# Substitutions in a nanobody directed at an Aquimarina SnoaL-like protein

An arginine is the only charged residue at the site examined here, a stretch of isoleucine-rich strands and adjoining loops on a SnoaL-like protein from an unclassified Aquimarina. The binder is a 119-residue nanobody. All structures and binding effects are computational predictions, with no experimental measurement behind them.

Target sequence, possibly a single domain: MKKKPQEVFEDHLKAIEALNPIAVMDNYAADALFVTPEGTYKGKKEILKFYKKILPKLKNFDAKSIRQSMCSNIINLIWFVKNRNVETDIYIIINEKIQYQRCSGIIK

Starting binder: EVQLVESGGGVVQPGGSLRLSCAASGSIASDNLMAWYRQAPGKQRELVALILSSGTTLSADSVKGRFTISRVNAKDTVYLQMNSLRPEDTALYYCYMKDLDGIDLPHYWGQGTLVTVSS

Numbering is sequential along each chain and follows no antibody scheme. Each trial makes two substitutions in the template, the best binder so far, and only a variant predicted to be better replaces it.

## Trial 1

Modeling suggests that p.Thr56Asn with p.His107Val costs the binder much of its affinity. In the template, Thr56 in CDR2 grazes target Leu33, and His107 in CDR3 rests against target Met70. The variant has no reliable pose, and these modest contacts do not explain so large a loss. Neither substitution is kept.

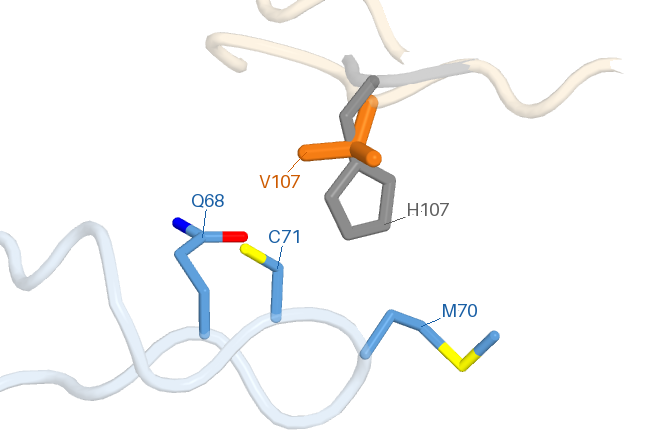
p.His107Val near target Gln68, Met70 and Cys71, overlaid on the template pose, with the old side chain gray, the new one orange and target residues blue. The close-ups each come from a single predicted structure, whose polar contacts are dashed; some don't hold up in repeat predictions, and the text doesn't count them.

## Trial 2

Once p.Asp31Ala and p.Lys98Ile are in the sequence, affinity is expected to be far lower. Asp31 in CDR1 forms a salt bridge with target Arg102, while Lys98 in CDR3 brushes target Ile74 and Asn76. The variant cannot be placed with confidence. Removing the arginine's charge partner is a plausible cause, although the β-branched isoleucine may also fit poorly.

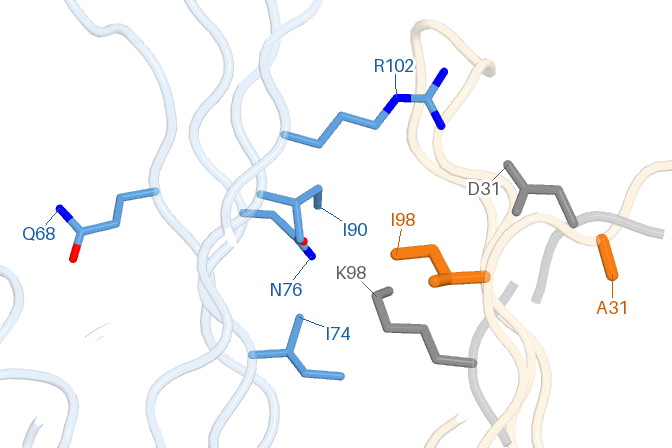
p.Asp31Ala and p.Lys98Ile with target Ile74, Asn76 and Arg102.

## Trial 3

The variant with p.Leu58Ala and p.Leu100Asp is predicted to perform far worse than the template. Leu58 in CDR2 lies against target Ile92 and Gln99. Leu100 in CDR3 meets target Ile90, and its backbone hydrogen-bonds to target Arg102. No dependable pose emerges. Alanine may leave a cavity, and aspartate may bring a charge too close to a nonpolar surface.

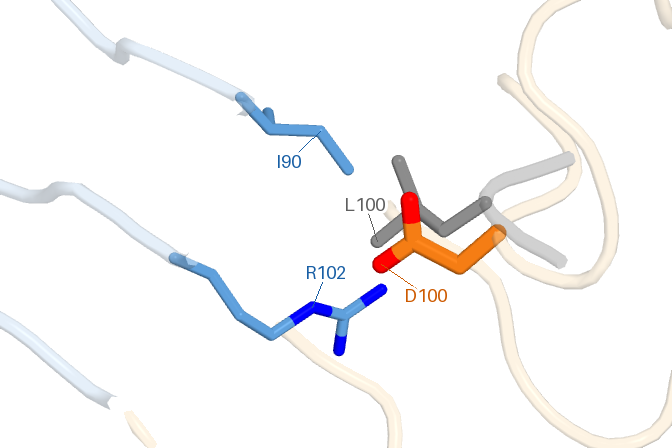
p.Leu100Asp near target Ile90 and Arg102, overlaid on the template pose.

## Trial 4

Predicted affinity after p.Leu58Ile and p.Asp104Ile is sharply reduced. Asp104 in CDR3 has only a glancing contact with target Gln68, whereas Leu58 sits firmly against target Ile92 and Gln99. The variant's placement is uncertain. Isoleucine matches leucine in size but branches closer to the backbone, so if position 58 is responsible, shape matters there as well as hydrophobicity.

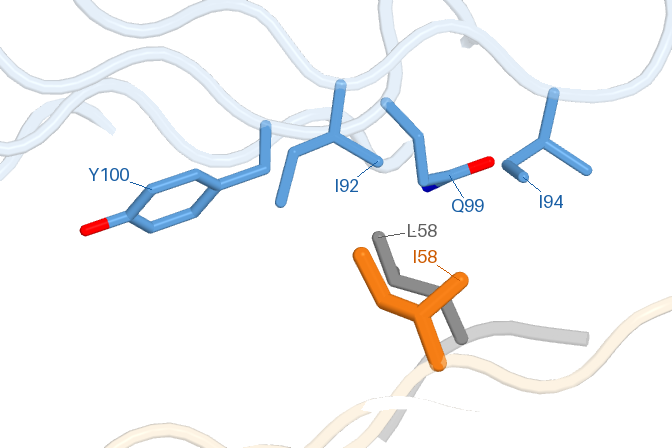
p.Leu58Ile with target Ile92, Ile94, Gln99 and Tyr100.

## Trial 5

The pair p.Leu58Trp and p.Ile103Tyr is computed to be strongly affinity-lowering. Both put aromatic rings in place of aliphatic side chains: Leu58 against target Ile92 and Gln99, and Ile103, in CDR3, against target Ile78 and Thr88. The model settles on no binding mode. Crowding at either position could account for this.

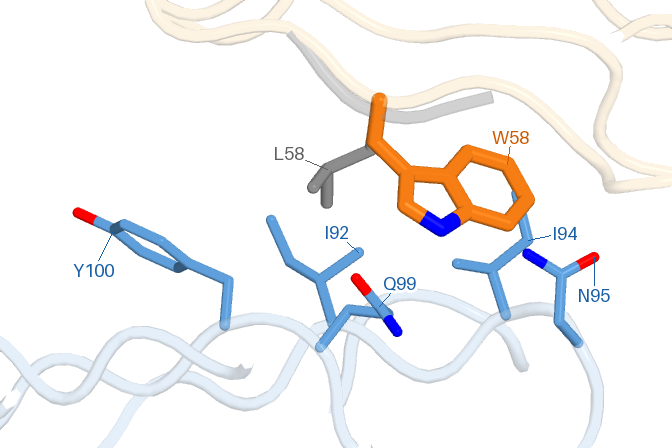
p.Leu58Trp near target Ile92, Ile94 and Gln99, overlaid on the template pose.

## Trial 6

With p.Leu52Lys and p.Tyr96Gln in place, the binder is predicted to underperform the template by a wide margin. Leu52 in CDR2 leans on target Tyr100, and Tyr96, at the base of CDR3, covers target Cys71 and Ile74. The variant lacks a credible pose. Both replacements are more polar, which probably makes them poorer partners for these largely nonpolar residues.

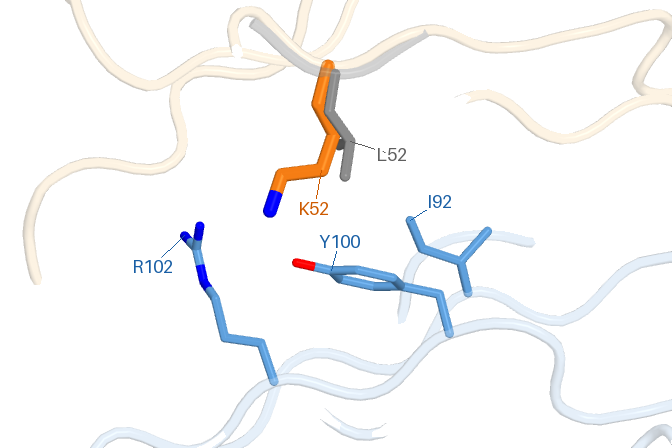
p.Leu52Lys near target Ile92, Tyr100 and Arg102, overlaid on the template pose.

## Trial 7

Modeling suggests that, with p.Ser59Phe and p.Ile103Val, the binder gains affinity. Phe59 in CDR2 retains the serine's hydrogen bond to target Asn95, which is made through the binder's backbone. Val103, one carbon smaller than isoleucine, stays against target Ile78 but lets go of target Thr88. No new contact explains the gain, and neither substitution can be credited alone. Both enter the template.

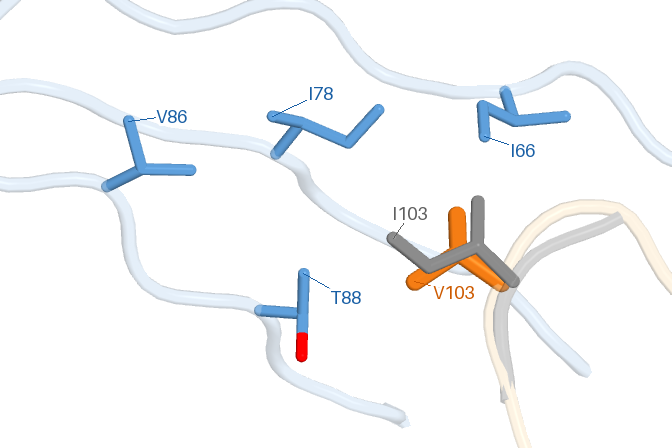
p.Ile103Val with target Ile78, Val86 and Thr88.

## Trial 8

Once p.Leu58Tyr and p.Leu100Arg are introduced, affinity is expected to fall steeply. Leu58 adjoins target Ile92 and Gln99, and Leu100 lies by target Ile90 and Arg102. No trustworthy pose is found for the variant. Tyrosine may be too bulky at 58, while arginine at 100 could repel the target's own arginine. The template stands.

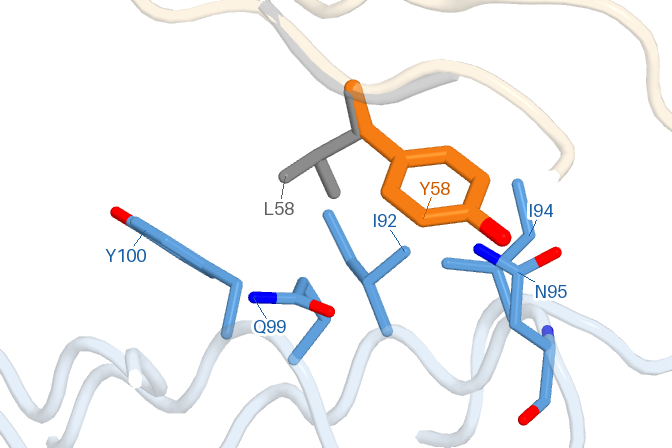
p.Leu58Tyr near target Ile92, Ile94 and Gln99, overlaid on the template pose.

## Trial 9

Against the target, the variant with p.Ser53Thr and p.Ser54Asp is predicted to fare much worse than the template. Neither CDR2 serine touches the target consistently, yet the variant has no well-defined pose. The contacts offer no explanation. Added branching or charge might distort the loop that carries binder Leu52 and Leu58.

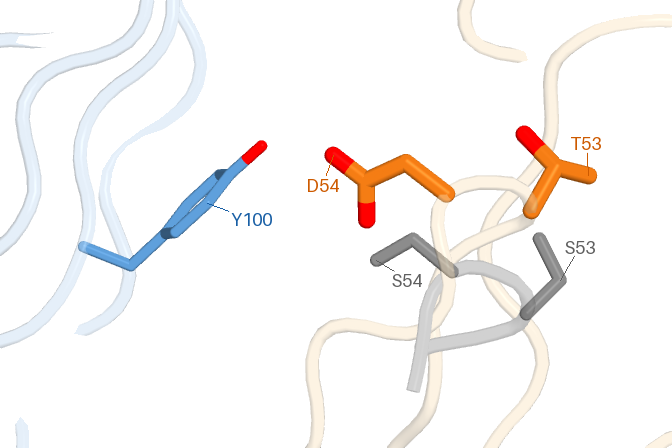
p.Ser53Thr and p.Ser54Asp with target Tyr100.

## Trial 10

Computed affinity after p.Phe59Trp and p.Tyr96Trp is greatly reduced. In the template, Phe59 bonds to target Asn95 through its backbone, and Tyr96 rests on target Ile74. The variant is not placed reliably. Tryptophan preserves aromatic character at both positions, so its larger ring system is a possible source of strain.

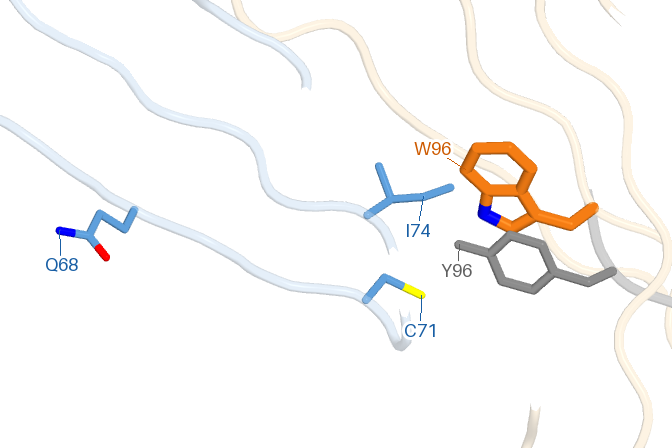
p.Tyr96Trp with target Gln68, Cys71 and Ile74.

## Trial 11

The pair p.Lys98Leu and p.Asp104Ile is predicted to be affinity-enhancing. Lys98 touches target Ile74, and Leu98 reaches both that residue and target Met70. Asp104 has no steady partner in this template, while Ile104 skims target Gln68 and Ile78.

Neighboring contacts shift too. Binder Val103 gains a backbone hydrogen bond to target Asn76 and a contact with target Val86, and the backbone of binder Leu105 bonds to target Gln68. Binder Leu50 and Tyr96 lose target Ile74, and binder Leu100 loses target Ile90.

Removing both charges may let CDR3 settle closer to the hydrophobic strands. The result also points to p.Leu58Ile as the liability in trial 4, although the backgrounds differ. Both substitutions are carried forward.

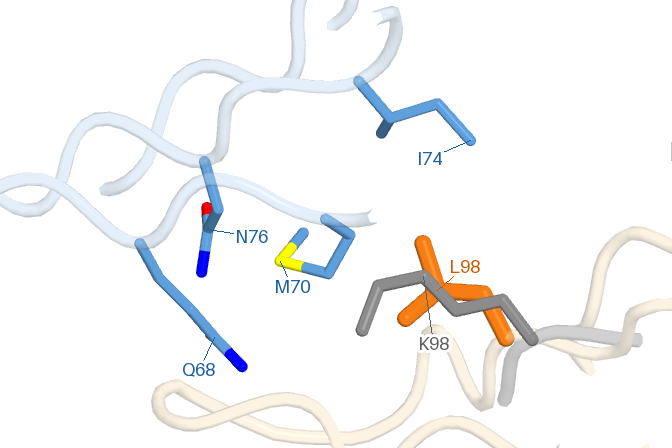
p.Lys98Leu with target Gln68, Met70, Ile74 and Asn76.

## Trial 12

With p.Leu52Asn and p.Val103Trp in place, the binder is expected to fall far short of the template. Leu52 contacts target Tyr100. Val103 now nestles among target Ile78, Val86 and Thr88, with its backbone bonded to target Asn76. The variant yields no convincing pose. Asparagine offers the tyrosine little nonpolar surface, and tryptophan, like tyrosine earlier, may be too large for position 103.

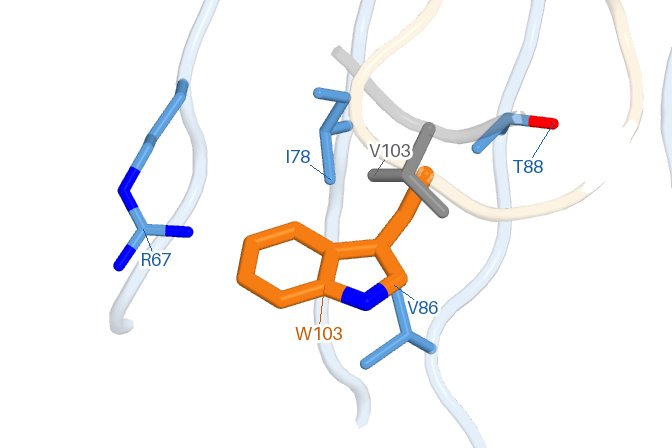
p.Val103Trp with target Ile78, Val86 and Thr88.

## Trial 13

Modeling suggests that, upon p.Leu52Arg and p.Leu105Ile, the binder suffers a large loss of affinity. Leu105 in CDR3 lies against target Asn76 and Ile90 and bonds to target Gln68 through its backbone. The variant's orientation is unresolved. Branching beside that backbone could disturb the bond, and arginine at 52 again sets a polar group where leucine meets target Tyr100.

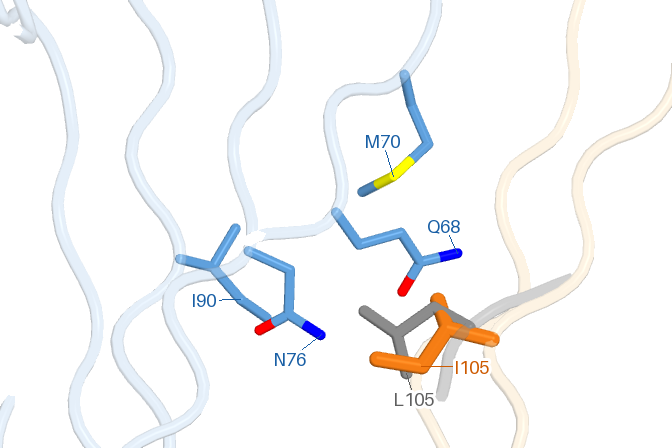
p.Leu105Ile near target Gln68, Asn76 and Ile90, overlaid on the template pose.

## Trial 14

Once p.Pro106Glu and p.His107Asp are in the sequence, affinity is expected to be higher. Neither proline nor glutamate at CDR3 position 106 holds a steady target contact, and Asp107 only grazes target Met70, which the histidine rests against. The contacts therefore do not explain the gain. Greater backbone freedom or attraction to the lysine-rich target might contribute. Both substitutions join the template.

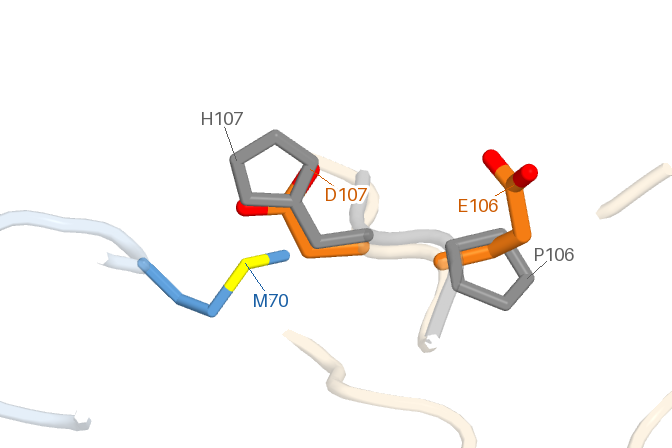
p.Pro106Glu and p.His107Asp with target Met70.

## Trial 15

The variant with p.Asp31Asn and p.Leu50Pro is predicted to perform far worse than the template. Asn31 reduces the salt bridge with target Arg102 to a faint touch. Pro50 in CDR2 gives up the leucine's contact with target Ile92 and finds no other.

Elsewhere, binder Tyr37 loses its hydrogen bond to target Asn73 and binder Val103 leaves target Val86, while the backbone of binder Leu100 regains a bond to target Arg102. The lost charge pair and a proline-distorted strand are both plausible causes. The template is retained.

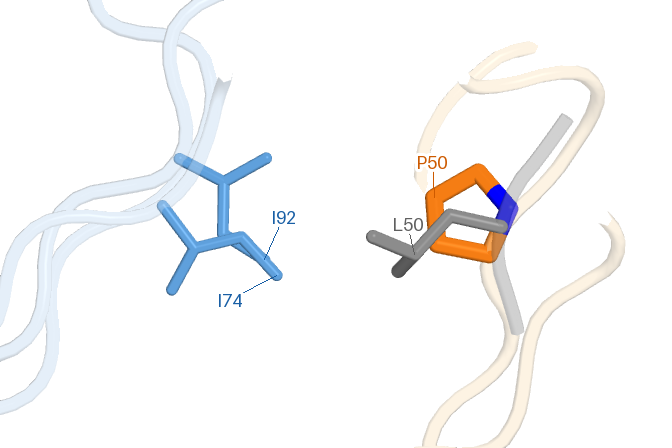
p.Leu50Pro with target Ile74 and Ile92.

## Trial 16

Predicted affinity after p.Leu50Glu and p.Leu52Glu is much lower. The two leucines cover target Ile92 and Tyr100, respectively, and without them the model finds no secure pose. Burying carboxylates against these residues would probably cost hydration with little in return.

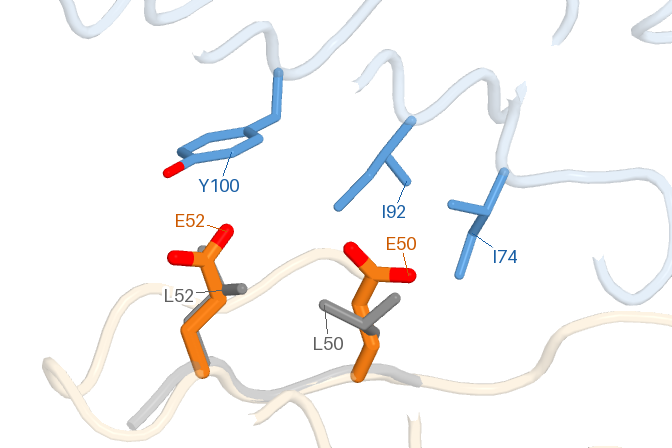
p.Leu50Glu and p.Leu52Glu near target Ile74, Ile92 and Tyr100, overlaid on the template pose.

## Trial 17

The pair p.Leu50Trp and p.Phe59Tyr is computed to be strongly affinity-lowering. Leu50 abuts target Ile92, and Phe59 makes its backbone bond to target Asn95. The variant cannot be positioned with any certainty. Tryptophan at 50 is the larger change and may overfill the space, though the added hydroxyl at 59 cannot be excluded as a cause.

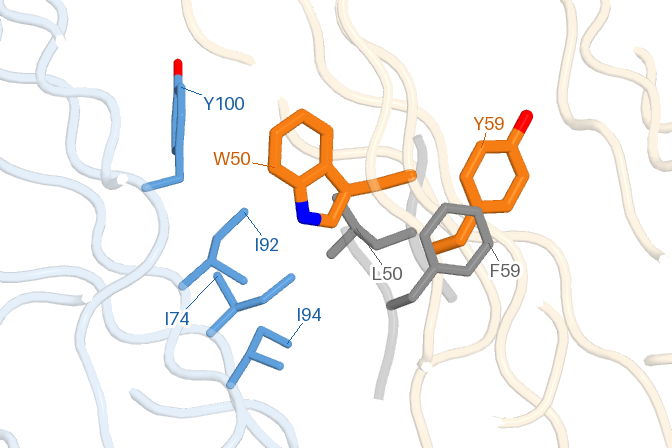
p.Leu50Trp and p.Phe59Tyr with target Ile74, Ile92, Ile94 and Tyr100.

## Trial 18

With p.Leu58Glu and p.Leu105Ala in place, the binder is predicted to trail the template badly. Glu58 keeps target Gln99 but exchanges target Ile92 for Ile94. Ala105 touches target Met70, abandoning target Asn76 and Ile90 and the backbone bond to target Gln68. Binder Tyr37 also loses its hydrogen bond to the backbone of target Cys71. The interface appears to shift without the two leucines, and neither substitution is kept.

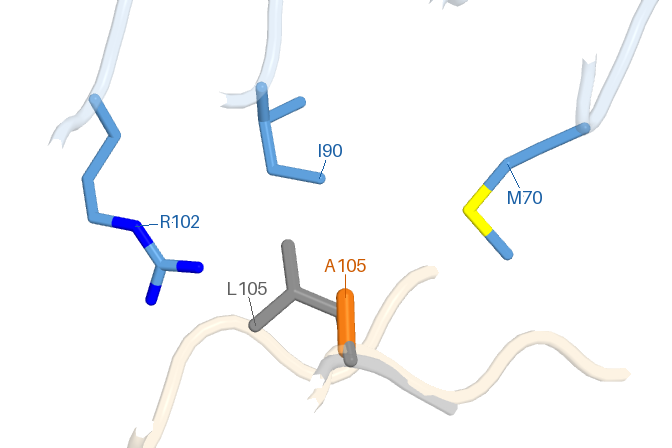
p.Leu105Ala with target Met70, Ile90 and Arg102, the template being overlaid on the variant's pose.

## The resulting design and what the site favors

The best design is the trial 14 variant, carrying p.Ser59Phe, p.Lys98Leu, p.Ile103Val, p.Asp104Ile, p.Pro106Glu and p.His107Asp. Its interface is modeled with confidence, and it is predicted to bind far better than the starting binder.

Final binder: EVQLVESGGGVVQPGGSLRLSCAASGSIASDNLMAWYRQAPGKQRELVALILSSGTTLFADSVKGRFTISRVNAKDTVYLQMNSLRPEDTALYYCYMLDLDGVILEDYWGQGTLVTVSS

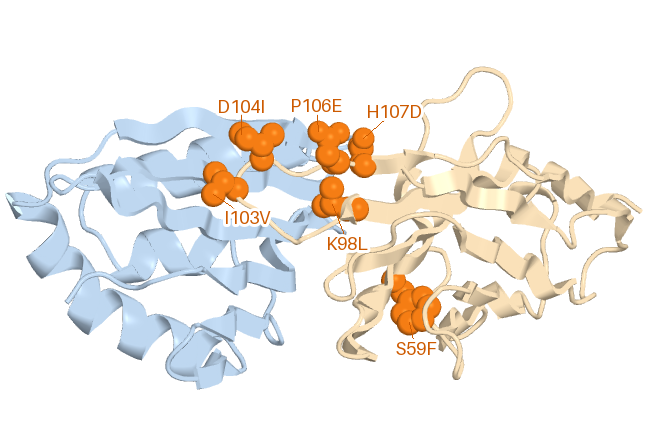
The final complex, with the target pale blue, the binder pale orange and side chains that differ from the start as orange spheres.

Because substitutions come in pairs, preferences at single positions remain inferences. The predictions favor a largely aliphatic face with leucine in CDR2: binder Leu50 and Leu58 on target Ile92, and binder Leu52 on target Tyr100. In CDR3 they favor Leu98 over target Met70 and Ile74, a compact Val103 by target Ile78 and Val86, and Leu105 against target Asn76 and Ile90. Binder Leu33, Leu47, Tyr96 and Trp109 complete this face around target Cys71, Ile74 and Ile94.

Polar contacts anchor the face. Binder Asp31 supplies a negative charge for target Arg102, binder Tyr37 bonds to target Cys71 and Asn73, and binder Asp61 and the Phe59 backbone hold target Asn95. The backbone at binder positions 103 and 105 engages target Asn76 and Gln68.

The predictions favor keeping added acidic residues at the margin, at binder positions 106 and 107. They argue against neutralizing Asp31, putting polar or charged side chains at 50, 52, 58 or 100, introducing large aromatics at 50, 58 or 103, and exchanging leucine at 58 or 105 even for isoleucine.